# Mutating an antibody Fv against a Cyanovirin-N domain-containing protein

The target is a Cyanovirin-N domain-containing protein from Aspergillus, or possibly one domain of it: MSFQNSACNIYLDSDPGDTDRKTSLQATCNNDQGTGMTSQIKLDEALGNQDGRFSWNGQNFSNTARNVRLGMEGQREPVLHAELQDNSGEYRESEARLGEHVGNIDGQLRWNS

The starting Fv, with VH and VL each numbered sequentially: VH: QVQLQESGAELVRPGASVKLSCKASGYTFTSHQMNWVKQRPGQGLEWIGNIFLVLDRRNYNQKFKDKATLTVDKSSNTAYIQLSSPTSEDSAVYYCTRMDVNTAYWGQGTTLTVSA VL: DIQLTQSPALMSASPGEKVTMTCSASSSVFYLYWYQQKPRSSPKPWIYLISNLASGVPARFSGSGSGTSYSLTISSMEAEDAATYYCQQNLGPLVTFGGGTKLELK

Backbone model:
């Protein structure tokens, strides 16, 4: 379930007071009543770095990432871009398609099952 | 009925700090966000910044980072914008607005005039 | 930051004329919004999510576009359509408005 079809003001953000490097996805999402609700989901909970590539069902990709940004591609597809450090210590450009893994359930961003 | 009621028109002298208010009603204030928009006479809309109440996050247009301070009082469902050291360039209508996915809710605007 | 450039800044149209105005983004956006504003009034939501008409907007209005290029079209100009139109994007956290297109009745 793709969240972007029922959301706006979609961006990456960090939690206040978080001392670790963390990347969160924030959006205003329509709930079942059509009201826009503020929601976030912590991408580091499910996204890791394996040898310079995003790895779903991993963790903490932000610790070895730089230039983390969100882009829109093709048919309004939210794509996470970052340079991820590989096993040799070099940074590689990598992408993760967020719409395939993040959905909107009643105004809340949720991981797709 | 979502309503945003802004404070009345203000006339201030240069340098006299000013704080404008936007009282929200008809919805759960703390589950949403509030934006502020400036419009000078005869000119376009200029986004100043927002505050996301769920996450207590403030975001500013860089142009206004040293001019505007956005705050809220959750107990009174009121958002505020404070303008430091106003000059004639700050004379404008200031709107508060909640921007949803399918619509937006706007206050009626507060006219600020900064003159000697 | 994404910048929005609206064109033309000022235009006139006679009743019945087709009107098209554009909004160009400096980079791709997820969704684009349009507002109508008349003098001494708050902006009104007009088109949301690129092509959907807000409540109460006449069917003669349409929105289209993708990537960096968007437009608002009035199939047949009416006197009440004279207003300033702003495009807006919110690929957050920042919100951007275009400079506006003022549409006058000729």
């Amino acid at each position: 379930m793709s969240f972007q079809n029922s959301a706006c003001n979609i961006y990456l953000d960090s939690d206040p007071g978080d001392t670790d490097r963390k990347t969160s996805l924030q959006a205003t999402c329509n709930n079942d009543q059509g009201t826009g609700m503020t929601s976030q989901i912590k991408l580091d909970e499910a996204l890791g770095n394996q040898d310079g590539r995003f790895s779903w069902n991993g963790q903490n990709f932000s610790n070895t990432a730089r230039n983390v940004r969100l882009g829109m591609e093709g048919q309004r597809e939210p794509v996470l871009h970052a340079e991820l450090q590989d096993n040799s210590g070099e940074y590689r450009e990598s992408e993760a398609r967020l719409g395939e893994h993040v959905g909107n359930i009643d105004g809340q961003l949720r991981w797709n099952s | 009925q979502v309503q945003l009621q802004e404070s009345g028109a203000e006339l201030v002298r240069p340098g006299a700090s000013v704080k404008l208010s936007c009282k929200a009603s008809g919805y759960t204030f703390t589950s949403h966000q509030m934006n502020w928009v400036k419009q000078r006479p005869g000119q376009g809309l200029e986004w100043i910044g927002n505050i996301f109440l769920v996450l207590d996050r403030r975001n500013y247009n860089q142009k206004f980072k040293d001019k505007a301070t956005l705050t809220v009082d959750k107990s009174s469902n009121t958002a505020y914008i404070q303008l430091s050291s106003p000059t004639s360039e700050d004379s404008a209508v200031y709107y508060c607005t909640r921007m949803d996915v399918n619509t937006a809710y706007w206050g009626q605007g507060t006219t600020l005039t900064v003159s000697a | 930051d994404i910048q929005l450039t609206q064109s033309p800044a000022l235009m006139s149209a006679s009743p019945g004329e087709k009107v098209t105005m554009t909004c160009s983004a400096s980079s791709s956006v997820f969704y684009l919004y349009w507002y109508q504003q008349k003098p001494r009034s708050s902006p009104k939501p007009w088109i949301y999510l690129i092509s959907n008409l807000a409540s109460g907007v006449p069917a003669r209005f349409s929105g289209s576009g993708s990537g960096t290029s968007y437009s608002l079209t009035i199939s047949s100009m009416e006197a009440e359509d004279a207003a300033t139109y702003y495009c807006q994007q919110n690929l957050g956290p920042l919100v951007t408005f275009g400079g506006g297109t003022k549409l006058e009745l000729k």

However plausible they look, the structures and binding effects described here are computed predictions, not measurements.

## Candidate 1: VH R57A + VH D100K

Predicted affinity following VH R57A + VH D100K turns out far lower, so the starting Fv remains the working design.

VH R57, in CDR-H2, forms salt bridges with target D13 and D15, hydrogen-bonds to the S14 backbone and rests against P16. VH D100, in CDR-H3, hydrogen-bonds to the backbone of target G36. Alanine removes one charge and lysine reverses the other. The mutant cannot be placed reliably on the target, and either mutation could be responsible.

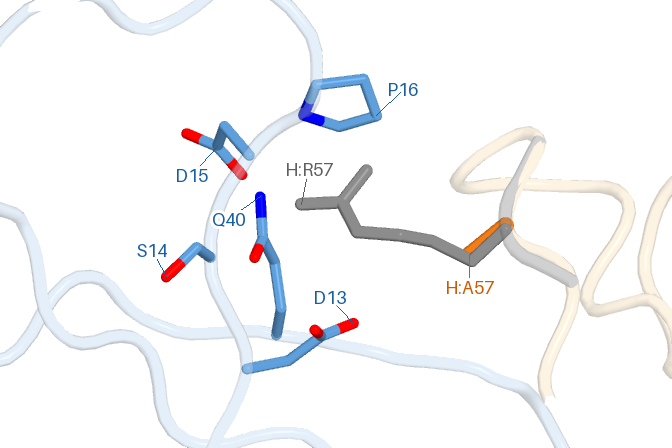
VH R57A laid onto the earlier pose, with the old side chain gray, the new one orange, and target D13, S14, D15, P16 and Q40 blue. In every panel, a dashed line is a polar contact in that particular model; the discussion ignores those that don't recur across predictions.

## Candidate 2: VL N90F

A quick look at VL N90F: it seems to help predicted binding, and it joins the working design.

In CDR-L3, asparagine lies against target C8 and N9 and shares a backbone-to-backbone hydrogen bond with N9. Phenylalanine keeps both neighbours, although that bond disappears. Its nonpolar ring may be easier to bury here than an amide, which must shed bound water.

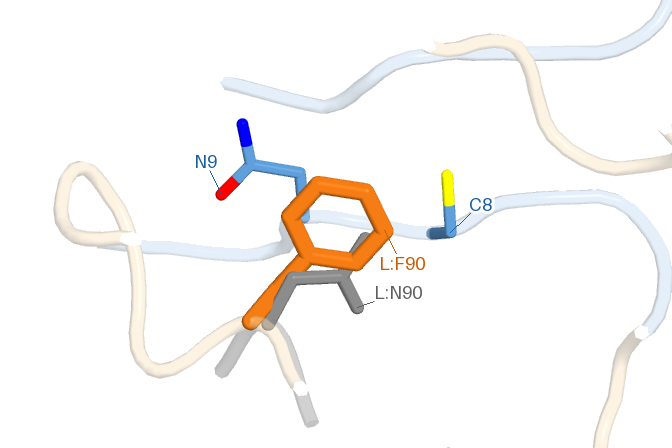
VL N90F beside target C8 and N9.

## Candidate 3: VH V101M + VL P93M

In terms of predicted binding, VH V101M + VL P93M makes the Fv far inferior to the working design. Neither mutation is kept.

VH V101, in CDR-H3, nestles among target A7, C8, T28, C29 and N30, while VL P93, in CDR-L3, meets target Y11. No dependable model of the mutant complex emerges. Long, flexible methionines may fit poorly where compact residues sit, but their separate effects are unknown.

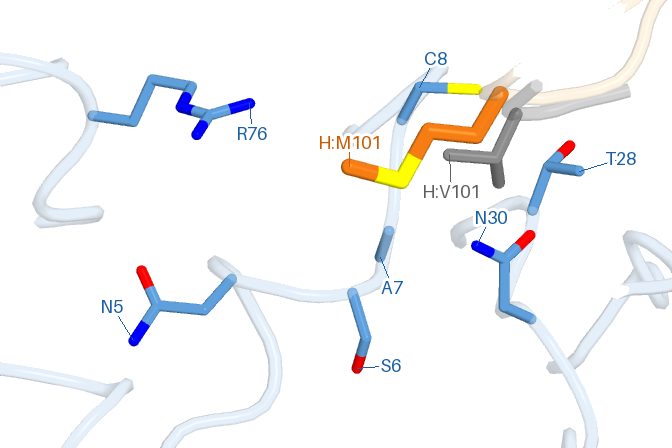
VH V101M among target S6, A7, C8, T28 and N30.

## Candidate 4: VH F52Y + VL Y31L

The VH F52Y + VL Y31L variant is predicted to engage the target far less strongly than the working design does, and it is set aside.

VH F52, in CDR-H2, contacts target Y11. VL Y31, in CDR-L1, hydrogen-bonds to the backbone of target Q4 and leans on target R76. The mutations add a hydroxyl at the first site and remove both ring and hydroxyl at the second. The resulting binding geometry is uncertain, so contacts cannot apportion the loss.

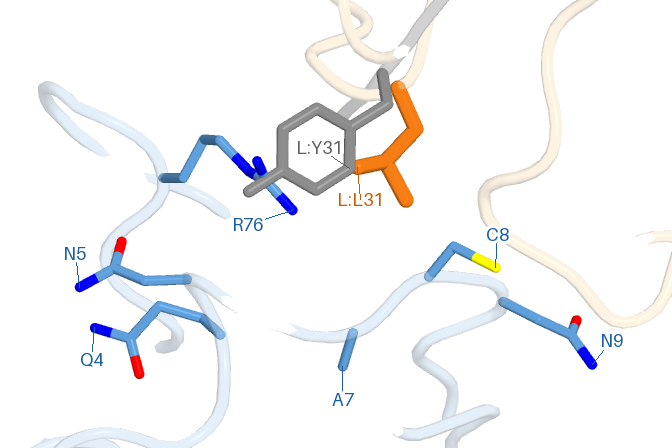
VL Y31L with target Q4, N5, A7, C8, N9 and R76.

## Candidate 5: VL Y31L

Computed affinity following VL Y31L alone turns out lower, so tyrosine stays.

Leucine touches target C8 and I10 but gives up the Q4 hydrogen bond and the R76 contact. Elsewhere, VL F30 loses its backbone hydrogen bond to target R76 and VH H32 loses contact with target M37, although VL F90 gains a backbone bond with target N9. Aliphatic packing apparently cannot replace an aromatic hydrogen-bond donor. The loss is milder than in candidate 4, suggesting that VH F52Y adds harm in that pair.

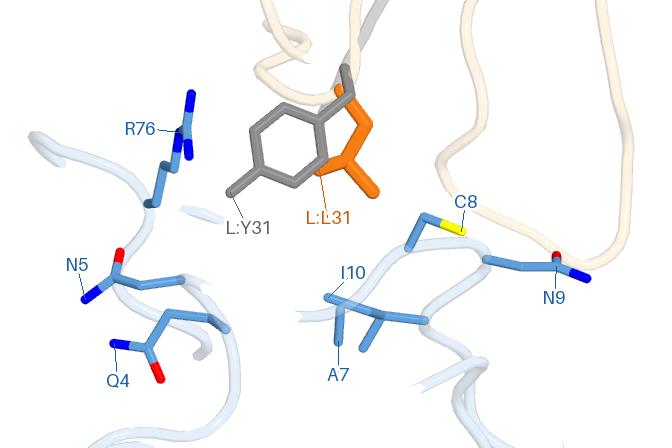
VL Y31L near target Q4, C8, I10 and R76.

## Candidate 6: VH D100Y

At a glance, VH D100Y seems to hurt predicted binding severely, and it is dropped.

Aspartate sits close against target G36 and hydrogen-bonds to its backbone. With tyrosine, the Fv finds no convincing placement. Glycine lets a partner come very near the main chain, and a bulky ring may be too large for such an approach.

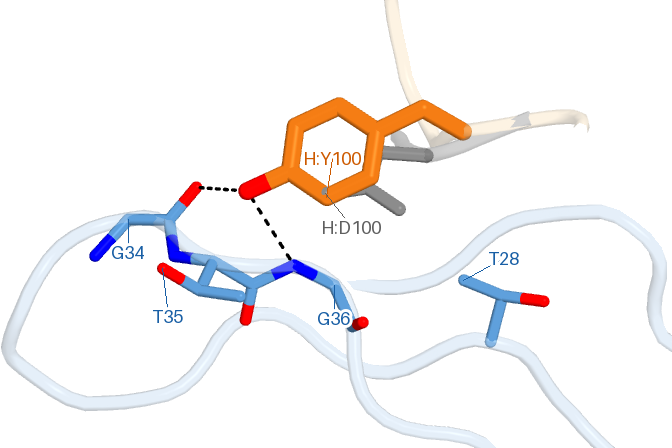
VH D100Y beside target T28, G34, T35 and G36.

## Candidate 7: VH D100E

For binding the target, VH D100E is expected to leave the Fv far inferior to the working design, which keeps aspartate.

Glutamate preserves the negative charge and adds just one methylene group, yet the complex again cannot be modelled with confidence. Charge alone is therefore insufficient. The hydrogen bond to target G36 plausibly depends on the shorter reach of aspartate.

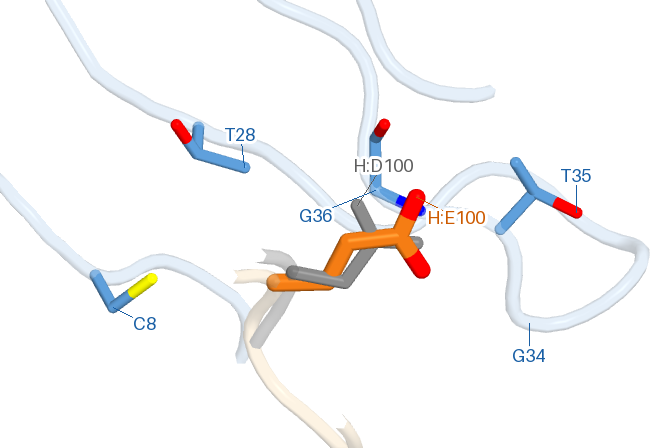
VH D100E with target C8, T28, G34, T35 and G36.

## Candidate 8: VL Y31W

The VL Y31W variant is modelled as engaging the target more strongly than the working design does. It is carried forward alongside VL N90F.

Tryptophan preserves what tyrosine offers, a hydrogen bond to the backbone of target Q4 and contact with R76. It adds a hydrogen bond to the backbone of target A7 and packing against N5. Taken with the leucine result, this suggests that the site favors a broad aromatic face able to hydrogen-bond. Such rings are also good partners for arginine.

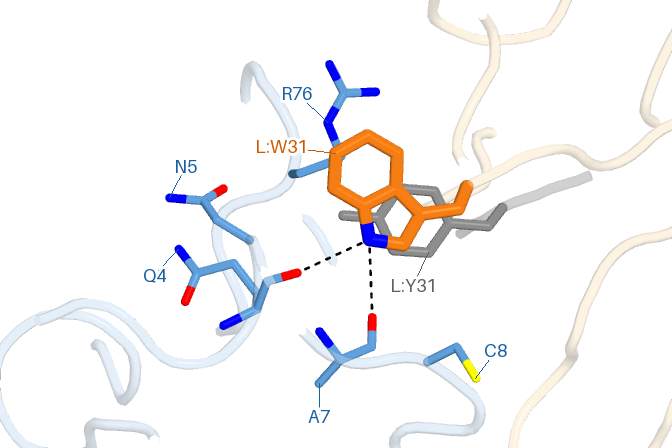
VL Y31W among target Q4, N5, A7, C8 and R76.

## Candidate 9: VH F52P

Predicted affinity following VH F52P turns out about unchanged, and the working design retains phenylalanine.

In the current model, this ring only grazes target N9, Y11, Q26, T28 and T38. Proline likewise just brushes target Y11 and T38. The ring probably contributes little, though tolerating a smaller residue does not imply room for a larger one such as tyrosine.

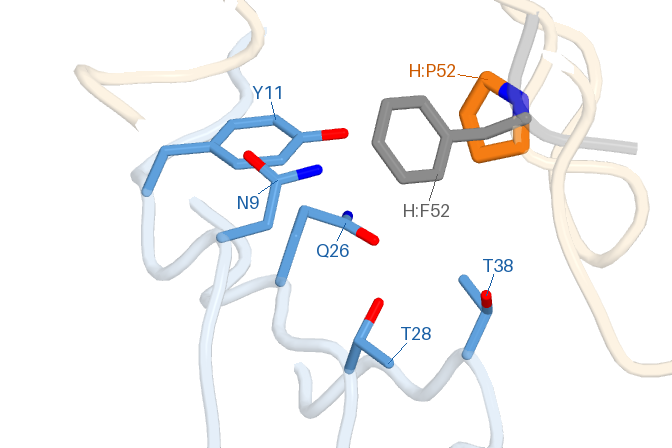
VH F52P near target N9, Y11, Q26, T28 and T38.

## Candidate 10: VH M99S

In brief, VH M99S seems to hurt computed binding, so methionine remains.

At this CDR-H3 position, both residues make only marginal contact with target T28, so the contacts do not explain the loss. Methionine might support the loop that presents VH D100 and VH V101, but that is conjecture.

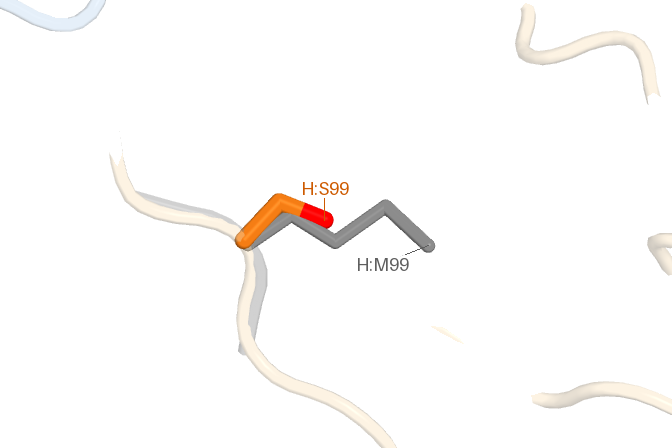
VH M99S, with no target residue close enough to draw.

## Candidate 11: VL G92V + VL P93Y

In terms of modelled binding, VL G92V + VL P93Y makes the Fv far inferior to the working design, and both mutations are discarded.

Beforehand, the backbone of VL G92 hydrogen-bonds to target N9, and VL P93 rests on target Y11. Afterwards the Fv shifts: valine meets target N49 and Q50, while tyrosine hydrogen-bonds to target Q50 and contacts N57. VH V101 loses target C29, VL F30 loses target I10, and VL W31 loses its bond to target Q4. Glycine and proline have unusual backbone preferences, so replacing them together may distort CDR-L3 as well as crowd the site.

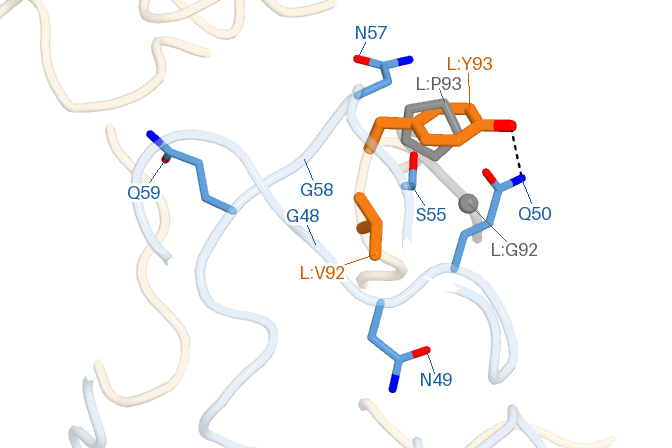
VL G92V + VL P93Y, with the old binder laid onto the new pose, near target N49, Q50 and N57.

## Candidate 12: VL F90Y

The VL F90Y variant is expected to engage the target less strongly than the working design does, and it is not adopted.

Both rings lie against target C8 and N9, and VL W31 even gains contact with target C8. Nothing in these contacts accounts for the decline. One possibility is that the added hydroxyl gives up water without finding a hydrogen-bond partner on the target.

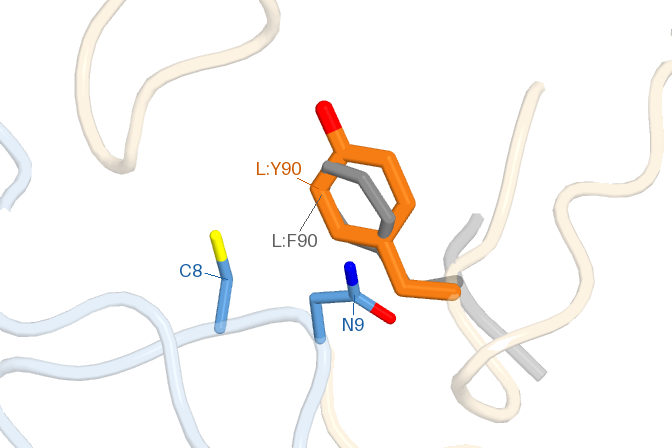
VL F90Y beside target C8 and N9.

## Candidate 13: VH L55T + VL F90V

Modelled affinity following VH L55T + VL F90V turns out higher. Both mutations enter the working design, which still carries VL Y31W.

In CDR-H2, VH L55 presses against target Q40, whereas threonine only skims Q26 and Q40. VL V90 keeps contact with target N9 but releases C8. VL W31 picks up target C8 while losing its hydrogen bond to target Q4. Smaller side chains may let the surfaces settle together more comfortably, though this comparison alone cannot credit either mutation.

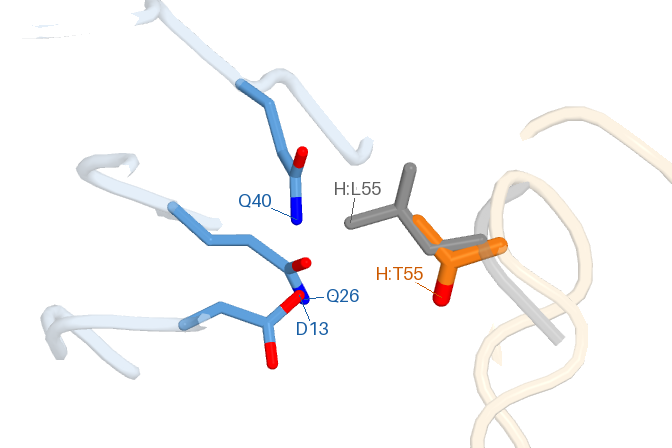
VH L55T near target D13, Q26 and Q40.

## Candidate 14: VH T55L

A quick reading of VH T55L: it seems to hurt predicted binding, so threonine stays.

Restoring leucine turns faint contacts with target Q26 and Q40 into closer packing, which shows that more contact need not be an advantage. This reversal isolates VH position 55 and supports a benefit from threonine when VL V90 is present. A small polar residue may suit these glutamines better than a hydrophobic one that screens their amides from water.

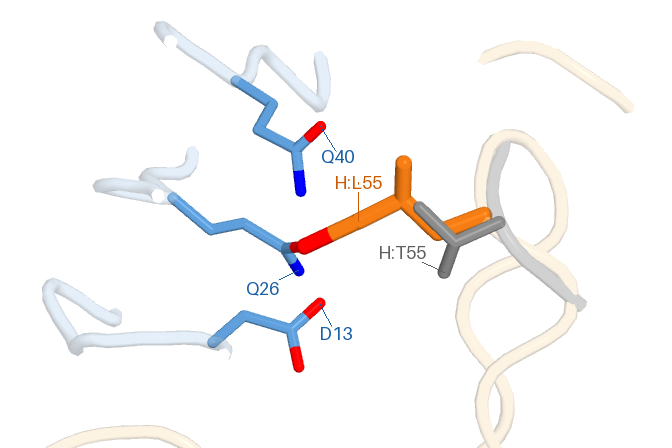
VH T55L near target D13, Q26 and Q40.

## Candidate 15: VH D100N

As a binder, the Fv with VH D100N is predicted to be far inferior to the working design. Aspartate is retained.

Asparagine keeps the hydrogen bond to the backbone of target G36 but loses the snug contact with that residue. New contacts, from VH F52 to target N9 and from VL I50 to target R76, do not compensate. Glutamate keeps the charge and asparagine the size, yet both fare badly, so the position appears to need both properties. No salt bridge is seen, however, and the contacts leave the scale of the loss unexplained.

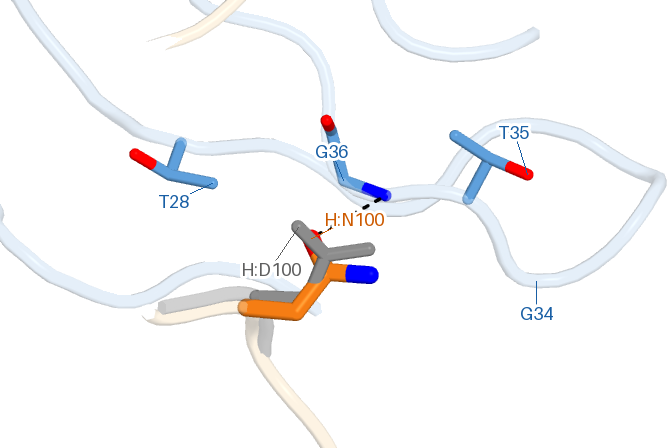
VH D100N beside target T28, G34, T35 and G36.

## Candidate 16: VH S31T + VH H32Q

The VH S31T + VH H32Q variant is computed to engage the target less strongly than the working design does, and it is left behind.

In CDR-H1, VH S31 shares a backbone-to-backbone hydrogen bond with target T38, while VH H32 bonds to the backbone of target G36 and lies against M37. Glutamine preserves the G36 bond and threonine takes over the M37 contact, but the T38 bond disappears, as does the packing of VH D100 against target G36. These losses may outweigh new contacts with target N9 and Q40. Neither mutation is tested separately.

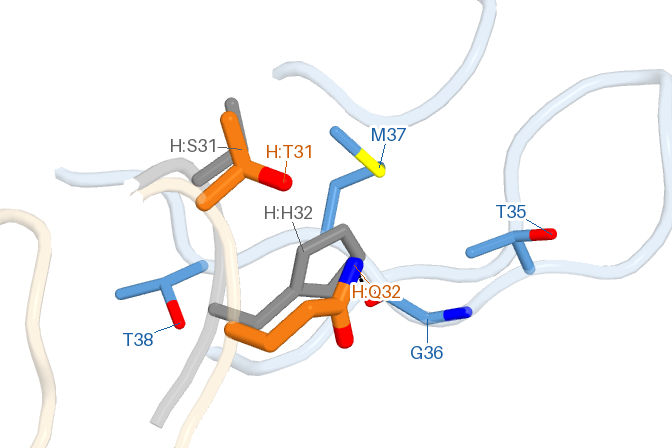
VH S31T + VH H32Q along target T35, G36, M37 and T38.

## Candidate 17: VH R98W + VL F30I

Expected affinity following VH R98W + VL F30I turns out far lower, and the working design stands.

VH R98, in CDR-H3, only just reaches target T35 and G36, and tryptophan makes no consistent target contact. VL F30, in CDR-L1, contacts target I10, M72 and R76, with a hydrogen bond from its backbone to R76. Isoleucine loses I10 and that bond. VH V101 also loses target C29, while other residues gain contacts with target N9, T35 and Q40. The cause could be reduced packing in CDR-L1, a disturbed CDR-H3, or both.

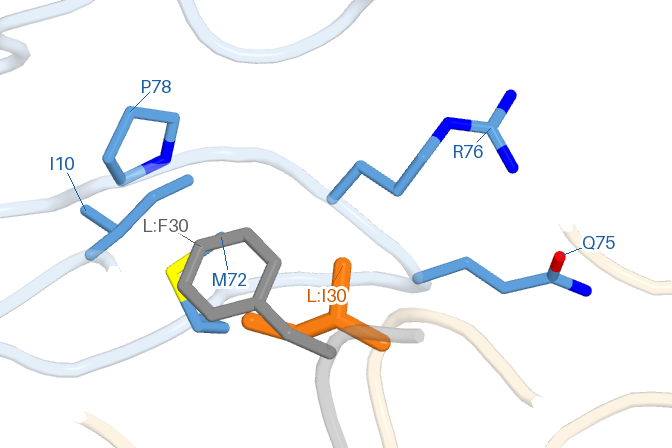
VL F30I among target I10, M72, Q75, R76 and P78.

## The final design: VH L55T + VL Y31W + VL N90V

The best design overall is candidate 13, which has a confidently modelled interface and is predicted to bind far better than the starting Fv.

Its sequence: VH: QVQLQESGAELVRPGASVKLSCKASGYTFTSHQMNWVKQRPGQGLEWIGNIFLVTDRRNYNQKFKDKATLTVDKSSNTAYIQLSSPTSEDSAVYYCTRMDVNTAYWGQGTTLTVSA VL: DIQLTQSPALMSASPGEKVTMTCSASSSVFWLYWYQQKPRSSPKPWIYLISNLASGVPARFSGSGSGTSYSLTISSMEAEDAATYYCQQVLGPLVTFGGGTKLELK

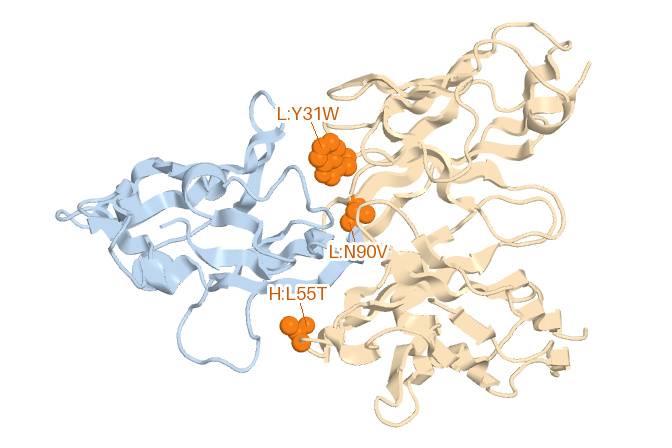
The whole final complex, with the target pale blue, the binder pale orange and the side chains that differ from the start as orange spheres.

## What this target wants from a binder

In CDR-H3, the predictions favor compact residues. The clearest preference is for aspartate at VH 100, against the backbone of target G36, where tyrosine, glutamate and asparagine all carry a large cost. Beside it, VH V101 fits among target A7, C8 and T28 to N30, and VH N102 hydrogen-bonds to target N30.

At VL 31 they favor a large aromatic hydrogen-bond donor, with tryptophan spanning target N5, A7, C8 and R76. VH 55 does better with small, polar threonine than with leucine. VL 90 appears to suit a nonpolar residue against target N9: phenylalanine outperforms asparagine and tyrosine, and valine serves in the best design, although its own contribution is unresolved. VH 52 tolerates proline.

The predictions also favor keeping positively charged VH R57 near target D13, aromatic VL F30 against target I10, M72 and R76, VH S31 and VH H32 along target G36 to T38, and the VL G92 and VL P93 turn near target Y11. For these residues, as for VH V101, the evidence comes only from paired mutations.

The changes to avoid are added bulk at the tips of CDR-H3 and CDR-L3, loss of the ring at VL 31, and the trimming of VH M99 to serine, which lowers predicted binding even though that residue hardly reaches the target.